User: A lysine on a helix of XerD, a site-specific recombinase from Bacillota, faces a tyrosine and two aspartates of my nanobody. How do mutations in and around this site affect the design?

Target: MFRQLVLDSGKARNYAIVTVLAYGGLRISETLNLKMTDINLVSREILIVDGKGDKSRTVFMGEKVKIALQSWLRERKEKEIDCEFLFPSNRNKRLDRTVVNRLFNTYSAKIGKDITPHDLRHFFCSNAIEKGMSIHEVANQAGHSNIHTTLLYTNPTKKEMLEKMNRL

Starting nanobody: QLQLVETGGGLVKPGGSLRLSCVVSGFIYPYDALAWVRQAPGKELEWVSSIIPKYDRTYYEDSVKGRFTISTDNAKNTLYLQMSSLKPEDTAVYYCAREDSGRGEFDYWGQGTQVTVSS

Co-folded model of the target and the binder:
């Protein structure tokens, strides 16, 4: 729903950002720091470097992320945008988180529900677990150094737990 | 008018080394990549490695990491694939290709060069 609203706005950059958060599991800061050379659509790789450049992890993009990035990268190439950042501002610089927060507030108002970048990252973790990714796989993709953070998304209902215990 | 011409294929024994070359003309967009793609007999095309020449940023398929090295020589407009520790399963026709950064697809191809790893 939220992604579809962003897609319908015709803003390919914004759609790609939203999709990277929801289906790539990146933090918003990591997303805004991405450079053109940090992604590759053929290998499906995204290189994530911390703010100091001291640590990095390679994560992967699924089909939804690839398609959203293809749409944005085609637009970048057509407009001849010359900026090292994957998601540049209108001034061809690093996109400011304040601008992104304003965009999320605008879209949230249109659907009547407060959606933040953090909510999309939470959605990634929950959806990935539900779709059968292991806790370890989700933690690696999302960059959770503490596995307890990922375990928050595996909390079964009482009914689910009792059902499983009865099968022993 | 992008043109790609591969050379350097041949017969080599397991554990051996081989260097493939691809002469490239007409490459103009700084974020497009050059790639090596291979096809073993009876199998589908398999991406091997890519490089973004302006930034010297490289990517490798897992099975070739540590054994193959992709590089470019801008003065000669040439793409290289240095292959080491070759295995029989590396036997394939190797193609040089241009990776369109906007599509993540290969839109220009060379004619291929045969690499055979056999005792």
């Amino acid at each position: 729903m939220f992604r579809q609203l962003v897609l319908d706005s015709g803003k390919a950059r914004n759609y790609a950002i939203v999709t990277v958060l929801a289906y790539g599991g990146l933090r918003i800061s990591e997303t805004l720091n991405l450079k053109m050379t940090d992604i590759n659509l053929v290998s499906r790789e995204i290189l994530i470097v911390d703010g100091k450049g001291d640590k990095s992890r390679t994560v992967f993009m699924g089909e939804k992320v690839k398609i959203a990035l293809q749409s944005w990268l085609r637009e970048r190439k057509e407009k001849e945008i010359d900026c090292e950042f994957l998601f540049p501002s209108n001034r061809n610089k690093r996109l400011d988180r304040t601008v992104v927060n304003r965009l999320f507030n605008t879209y949230s108002a249109k659907i009547g529900k407060d959606i933040t970048p953090h909510d999309l990252r939470h959605f990634f973790c929950s959806n990935a677990i539900e779709k059968g990714m292991s806790i370890h796989e989700v933690a690696n993709q999302a960059g959770h150094s503490n596995i307890h953070t990922t375990l928050l998304y595996t909390n079964p209902t009482k009914k689910e737990m009792l059902e499983k215990m009865n099968r022993l | 008018q992008l043109q790609l011409v591969e050379t350097g294929g041949g017969l080599v024994k397991p554990g051996g080394s081989l260097r493939l070359s691809c002469v490239v003309s007409g490459f103009i967009y700084p974020y497009d990549a050059l790639a090596w793609v291979r096809q073993a007999p009876g199998k589908e095309l398999e991406w091997v490695s890519s490089i973004i020449p302006k930034y010297d940023r490289t990517y490798y398929e897992d099975s070739v990491k540590g054994r193959f090295t992709i590089s470019t020589d801008n003065a000669k407009n040439t793409l290289y694939l240095q292959m080491s520790s070759l295995k029989p399963e590396d036997t394939a026709v190797y193609y040089c290709a241009r990776e369109d950064s906007g599509r993540g697809e290969f839109d220009y191809w060379g004619q291929g060069t045969q690499v055979t790893v056999s005792s």

Model: Every structure and outcome here comes from computation, not measurement. That lysine is the target's Lys77, with each chain numbered sequentially rather than by an antibody scheme. The site also takes in the target's stretch from Met36 to Glu45. Each mutant is built on the best design so far, the template.

User: Were the binder to carry Y29D, how would it fare against the template?

Model: Likely far worse. Tyr29 in CDR1 rests against the target's Lys77, and the mutant has no reliable pose. Aspartate could complement the lysine's charge, but apparently cannot replace the ring.

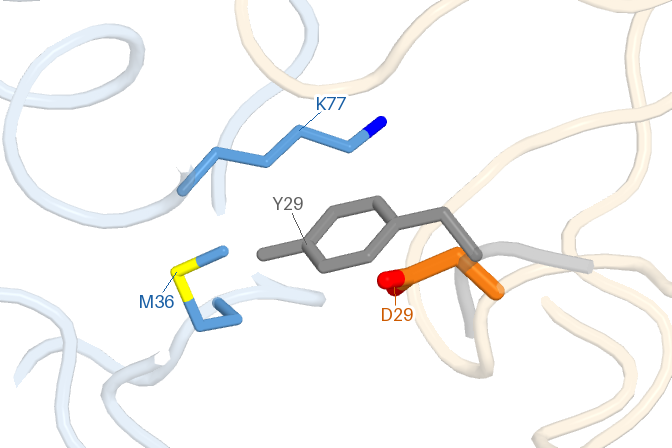
Y29D beside target Met36 and Lys77, with the old side chain gray, the new one orange and target residues blue. The close-ups each come from a single predicted structure, whose polar contacts are dashed; the text counts only contacts that most of the models share.

User: Does the D32G mutant outperform the template?

Model: No, it is predicted to underperform badly. Glycine removes CDR1's salt bridge to the target's Lys77 and may also loosen the loop. No convincing complex emerges.

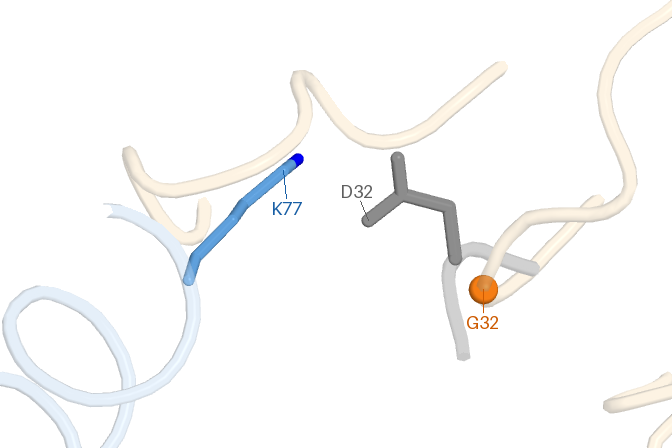
D32G laid onto the template's pose, with target Lys77.

User: Does Y55L make a better or a worse binder?

Model: A much worse one, by prediction. Tyr55 in CDR2 lies against the target's Thr37. The mutant's placement is uncertain, but branched leucine may cover that threonine less well than a flat ring.

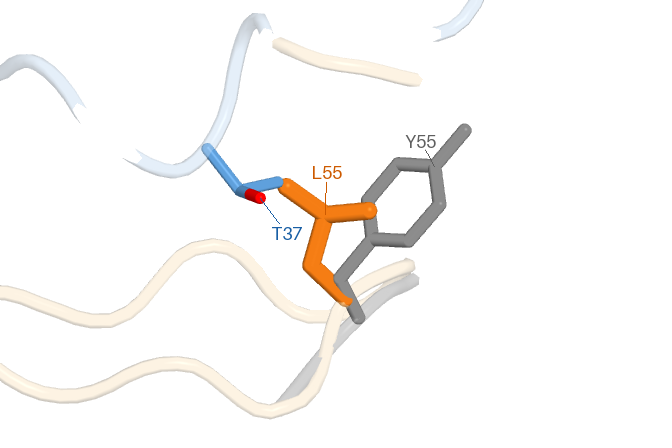
Y55L laid onto the template's pose, with target Thr37.

User: Where does E99L land relative to the template?

Model: Far below it in the predictions. Glu99 in CDR3 hydrogen-bonds to the target's Asn40 and touches its Val42. Leucine yields no dependable pose, perhaps because a purely hydrophobic group suits the asparagine's amide poorly.

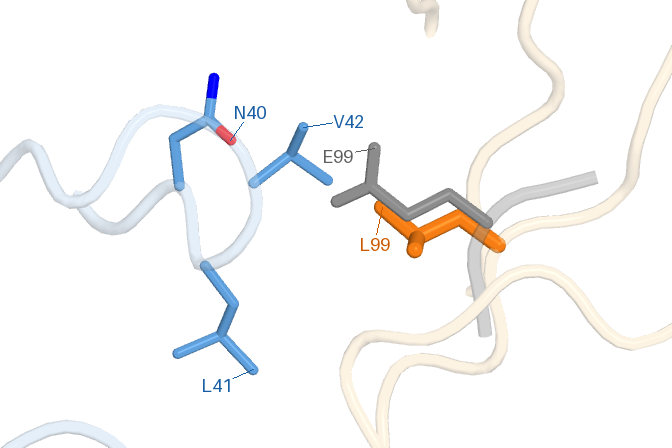
E99L with target Asn40, Leu41 and Val42.

User: How would the binder fare with E99H instead?

Model: Likely on par, so the template stays. Histidine keeps the contact with target Val42 but loses the bond to Asn40. Elsewhere, binder Tyr29 and Tyr31 gain hydrogen bonds to the target's Ile81 backbone and Asp82, while binder Arg103 loses its bond to target Gln70. These shifts may offset each other, and polarity at position 99 may matter more than one particular bond.

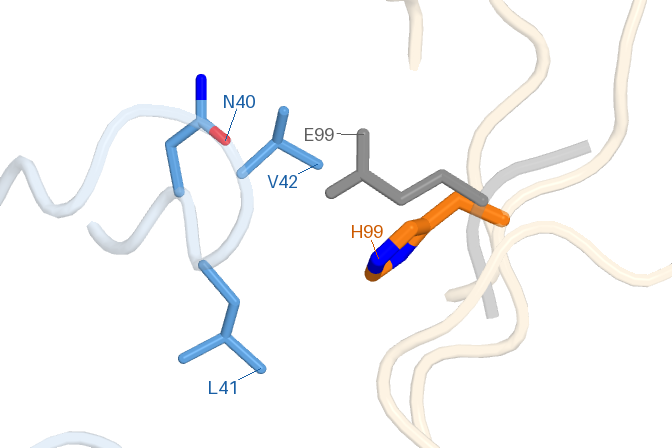
E99H with target Asn40, Leu41 and Val42.

User: Does G102Y beat the template?

Model: No, its computed ranking is far lower. Gly102 in CDR3 only grazes the target's Leu41, Gln70, Leu73 and Arg74. The mutant cannot be placed with confidence, suggesting that tyrosine is too bulky so near the helix.

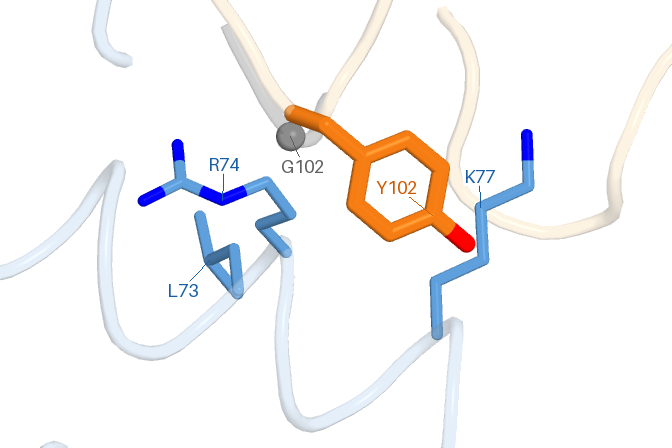
G102Y with target Leu73, Arg74 and Lys77.

User: Is the binder better or worse with Y31F?

Model: Predicted to be worse. Tyr31 in CDR1 leans on the target's Met36 and hydrogen-bonds to the backbone of its Cys83. Phenylalanine lacks only the hydroxyl yet leaves the pose uncertain, so that bond probably helps.

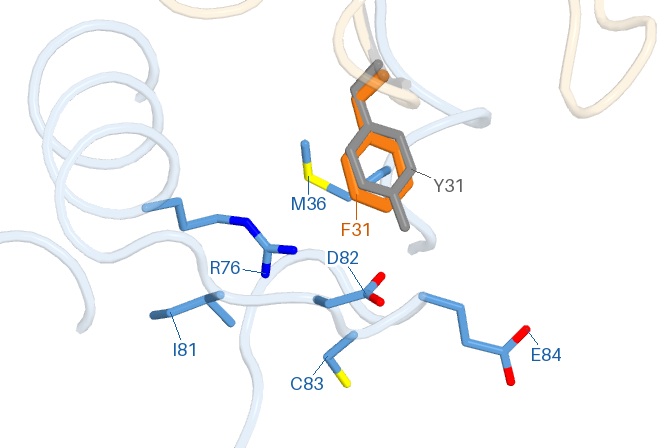
Y31F with target Met36, Arg76 and Ile81 through Glu84.

User: And where does Y31N land?

Model: Far below the template, as modelled, with no settled pose. Asparagine is polar, but probably too short to reach the target's Cys83 or cover its Met36. The steeper fall than with phenylalanine suggests that the ring counts too.

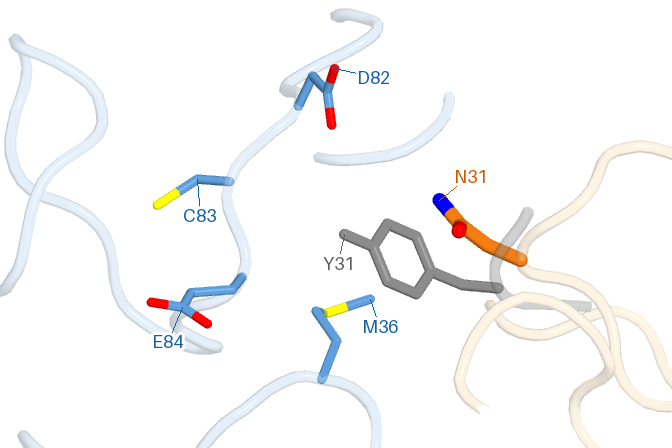
Y31N laid onto the template's pose, with target Met36, Asp82, Cys83 and Glu84.

User: Were the binder to carry Y29L, how would it fare?

Model: Likely worse than the template, and without a trustworthy pose. Leucine costs less than aspartate, so hydrophobic bulk may partly substitute for the ring against the target's Lys77.

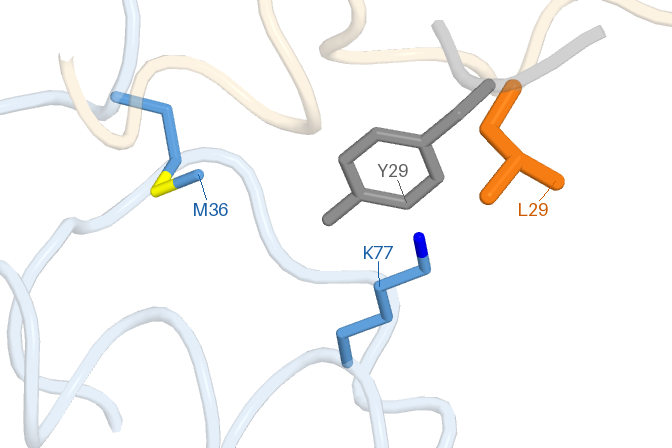
Y29L with target Met36 and Lys77.

User: Does S101Y outperform the template?

Model: Yes, it is predicted to, and it becomes the template. Ser101 in CDR3 merely brushes the target's Leu41 and Leu73. Tyrosine nestles against target Met36, Leu73, Arg76 and Lys77, and hydrogen-bonds to Arg76. Filling this space seems to outweigh losing the links from binder Asp32 to target Lys77 and from binder Glu99 to target Asn40.

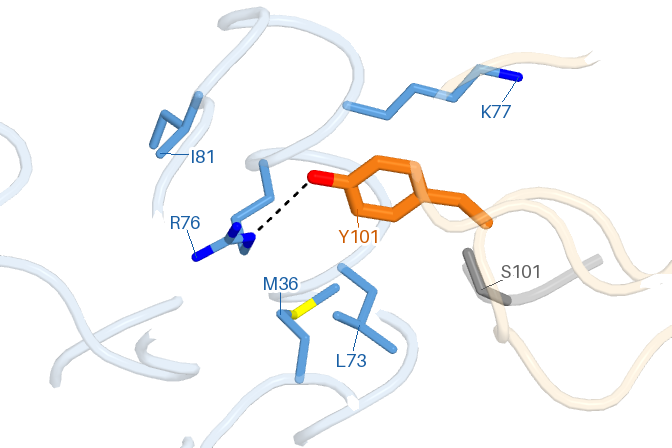
S101Y with target Met36, Leu73, Arg76, Lys77 and Ile81.

User: Does adding D100I make a better or a worse binder?

Model: A far worse one is expected. Asp100 in CDR3 forms a salt bridge with the target's Lys77, which isoleucine cannot make, and no clear binding arrangement remains. A branched hydrophobic residue may sit poorly beside that charge.

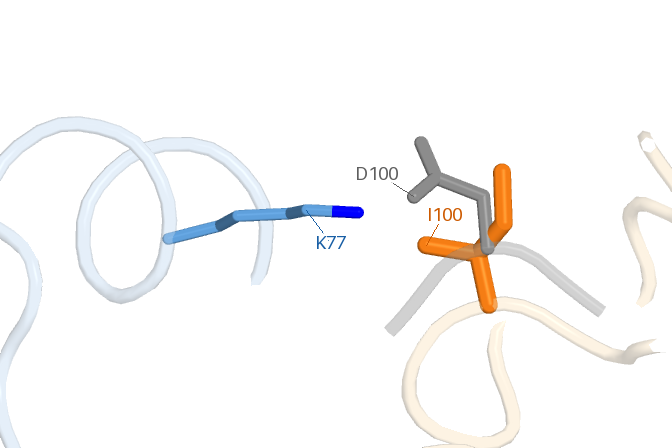
D100I with target Lys77.

User: Where does Y29D land now that the template carries S101Y?

Model: Far below it, again by prediction. Binder Tyr29 still touches the target's Lys77 in this template, and aspartate leaves the pose unresolved. The added CDR3 tyrosine apparently does not compensate.

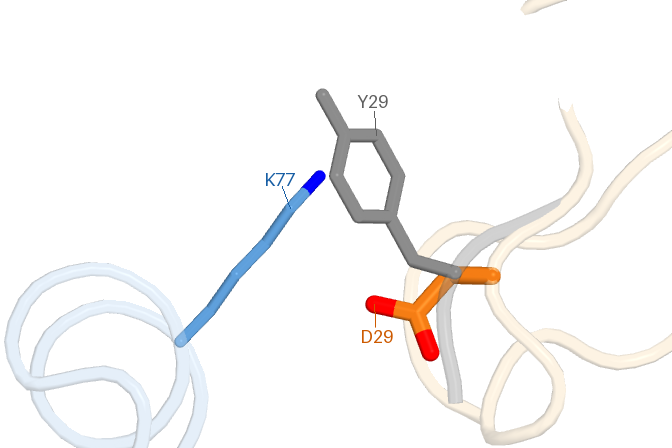
Y29D laid onto the S101Y template's pose, with target Lys77.

User: How would the binder fare with R57L?

Model: Likely far worse than the template. Arg57 in CDR2 lies along the target's Thr37, and the mutant lacks a credible pose. That contact alone does not explain so large a drop.

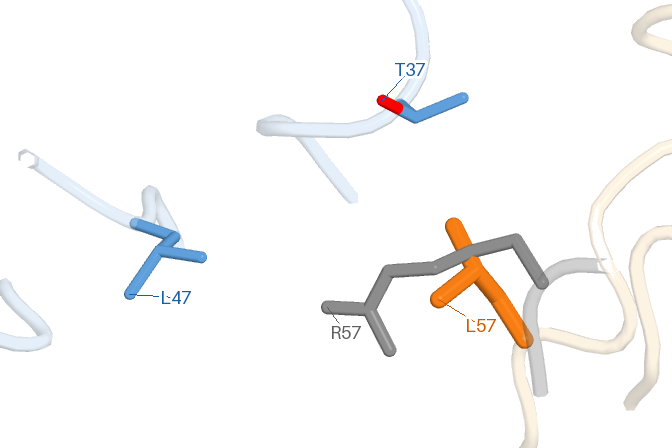
R57L with target Thr37 and Leu47.

User: Does G102T outperform the template?

Model: Yes, in the predictions, and it is carried forward with S101Y. Where glycine hardly meets the target's Leu41 and Leu73, threonine fits against its Leu73, Arg74 and Lys77. A small side chain seems to find room where tyrosine cannot. Binder Glu99 regains its bond to target Asn40, although the binder's Tyr31 and Tyr101 lose their hydrogen bonds and its Asp100 loses the salt bridge. That bridge may therefore not be the whole explanation for D100I.

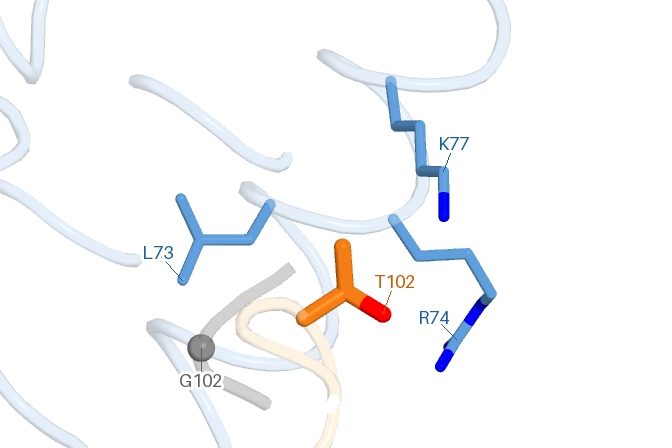
G102T with target Leu73, Arg74 and Lys77, the old binder laid onto the new pose.

User: Does I52Y turn this into a better or a worse binder?

Model: A better one, as computed, and it is kept. Ile52 in CDR2 touches the target's Thr37. Tyrosine preserves that contact and adds hydrogen bonds to target Asn40 and the Ile39 backbone, which plausibly explains the gain. Binder Arg57 also picks up a salt bridge with target Asp38 and contact with Leu47, while binder Tyr31 recovers its bond to target Cys83.

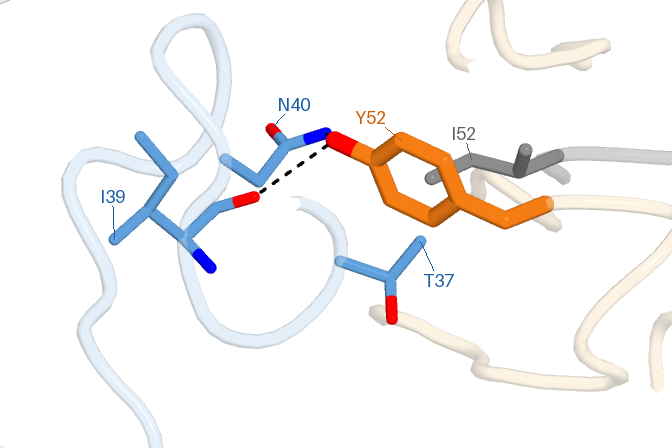
I52Y with target Thr37, Ile39 and Asn40.

User: Which design is best overall?

Model: The one carrying I52Y, S101Y and G102T. It is predicted to be far better than the start, with a confidently modelled interface.

Final nanobody: QLQLVETGGGLVKPGGSLRLSCVVSGFIYPYDALAWVRQAPGKELEWVSSIYPKYDRTYYEDSVKGRFTISTDNAKNTLYLQMSSLKPEDTAVYYCAREDYTRGEFDYWGQGTQVTVSS

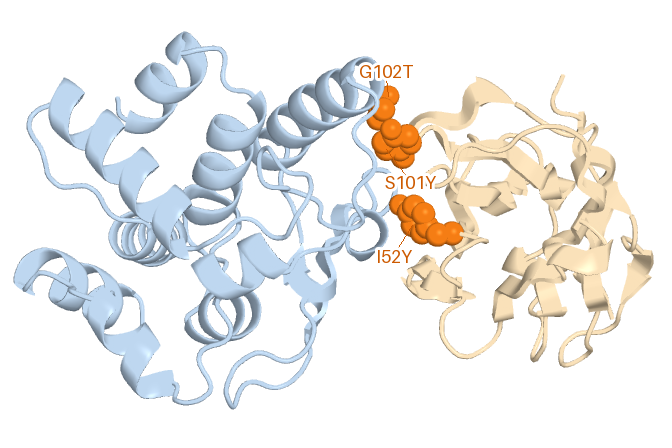
The final complex, with the target pale blue, the binder pale orange and the I52Y, S101Y and G102T side chains as orange spheres.

User: What does this target want from a binder?

Model: Along the target's helix from Leu73 to Lys77, the predictions favor side chains sized to the space: a large aromatic at binder position 101 and compact threonine at 102. Around the target's Thr37 to Asn40, they favor binder Tyr52 and Tyr59, which combine packing with hydrogen bonds to exposed backbone, supported by Tyr55 and Arg57.

Binder Tyr31 appears to need both ring and hydroxyl to span the target's Met36 and Cys83. The target's Val42 is covered by binder Trp47 and Phe106, neither varied here, and by a polar residue at 99, either glutamate or histidine.

The predictions also favor keeping binder Tyr29, Asp32 and Asp100, although their contacts with target Lys77 are not prominent in the final model. They disfavor tyrosine at 102, and trading the binder's interface tyrosines or charged residues for leucine or isoleucine.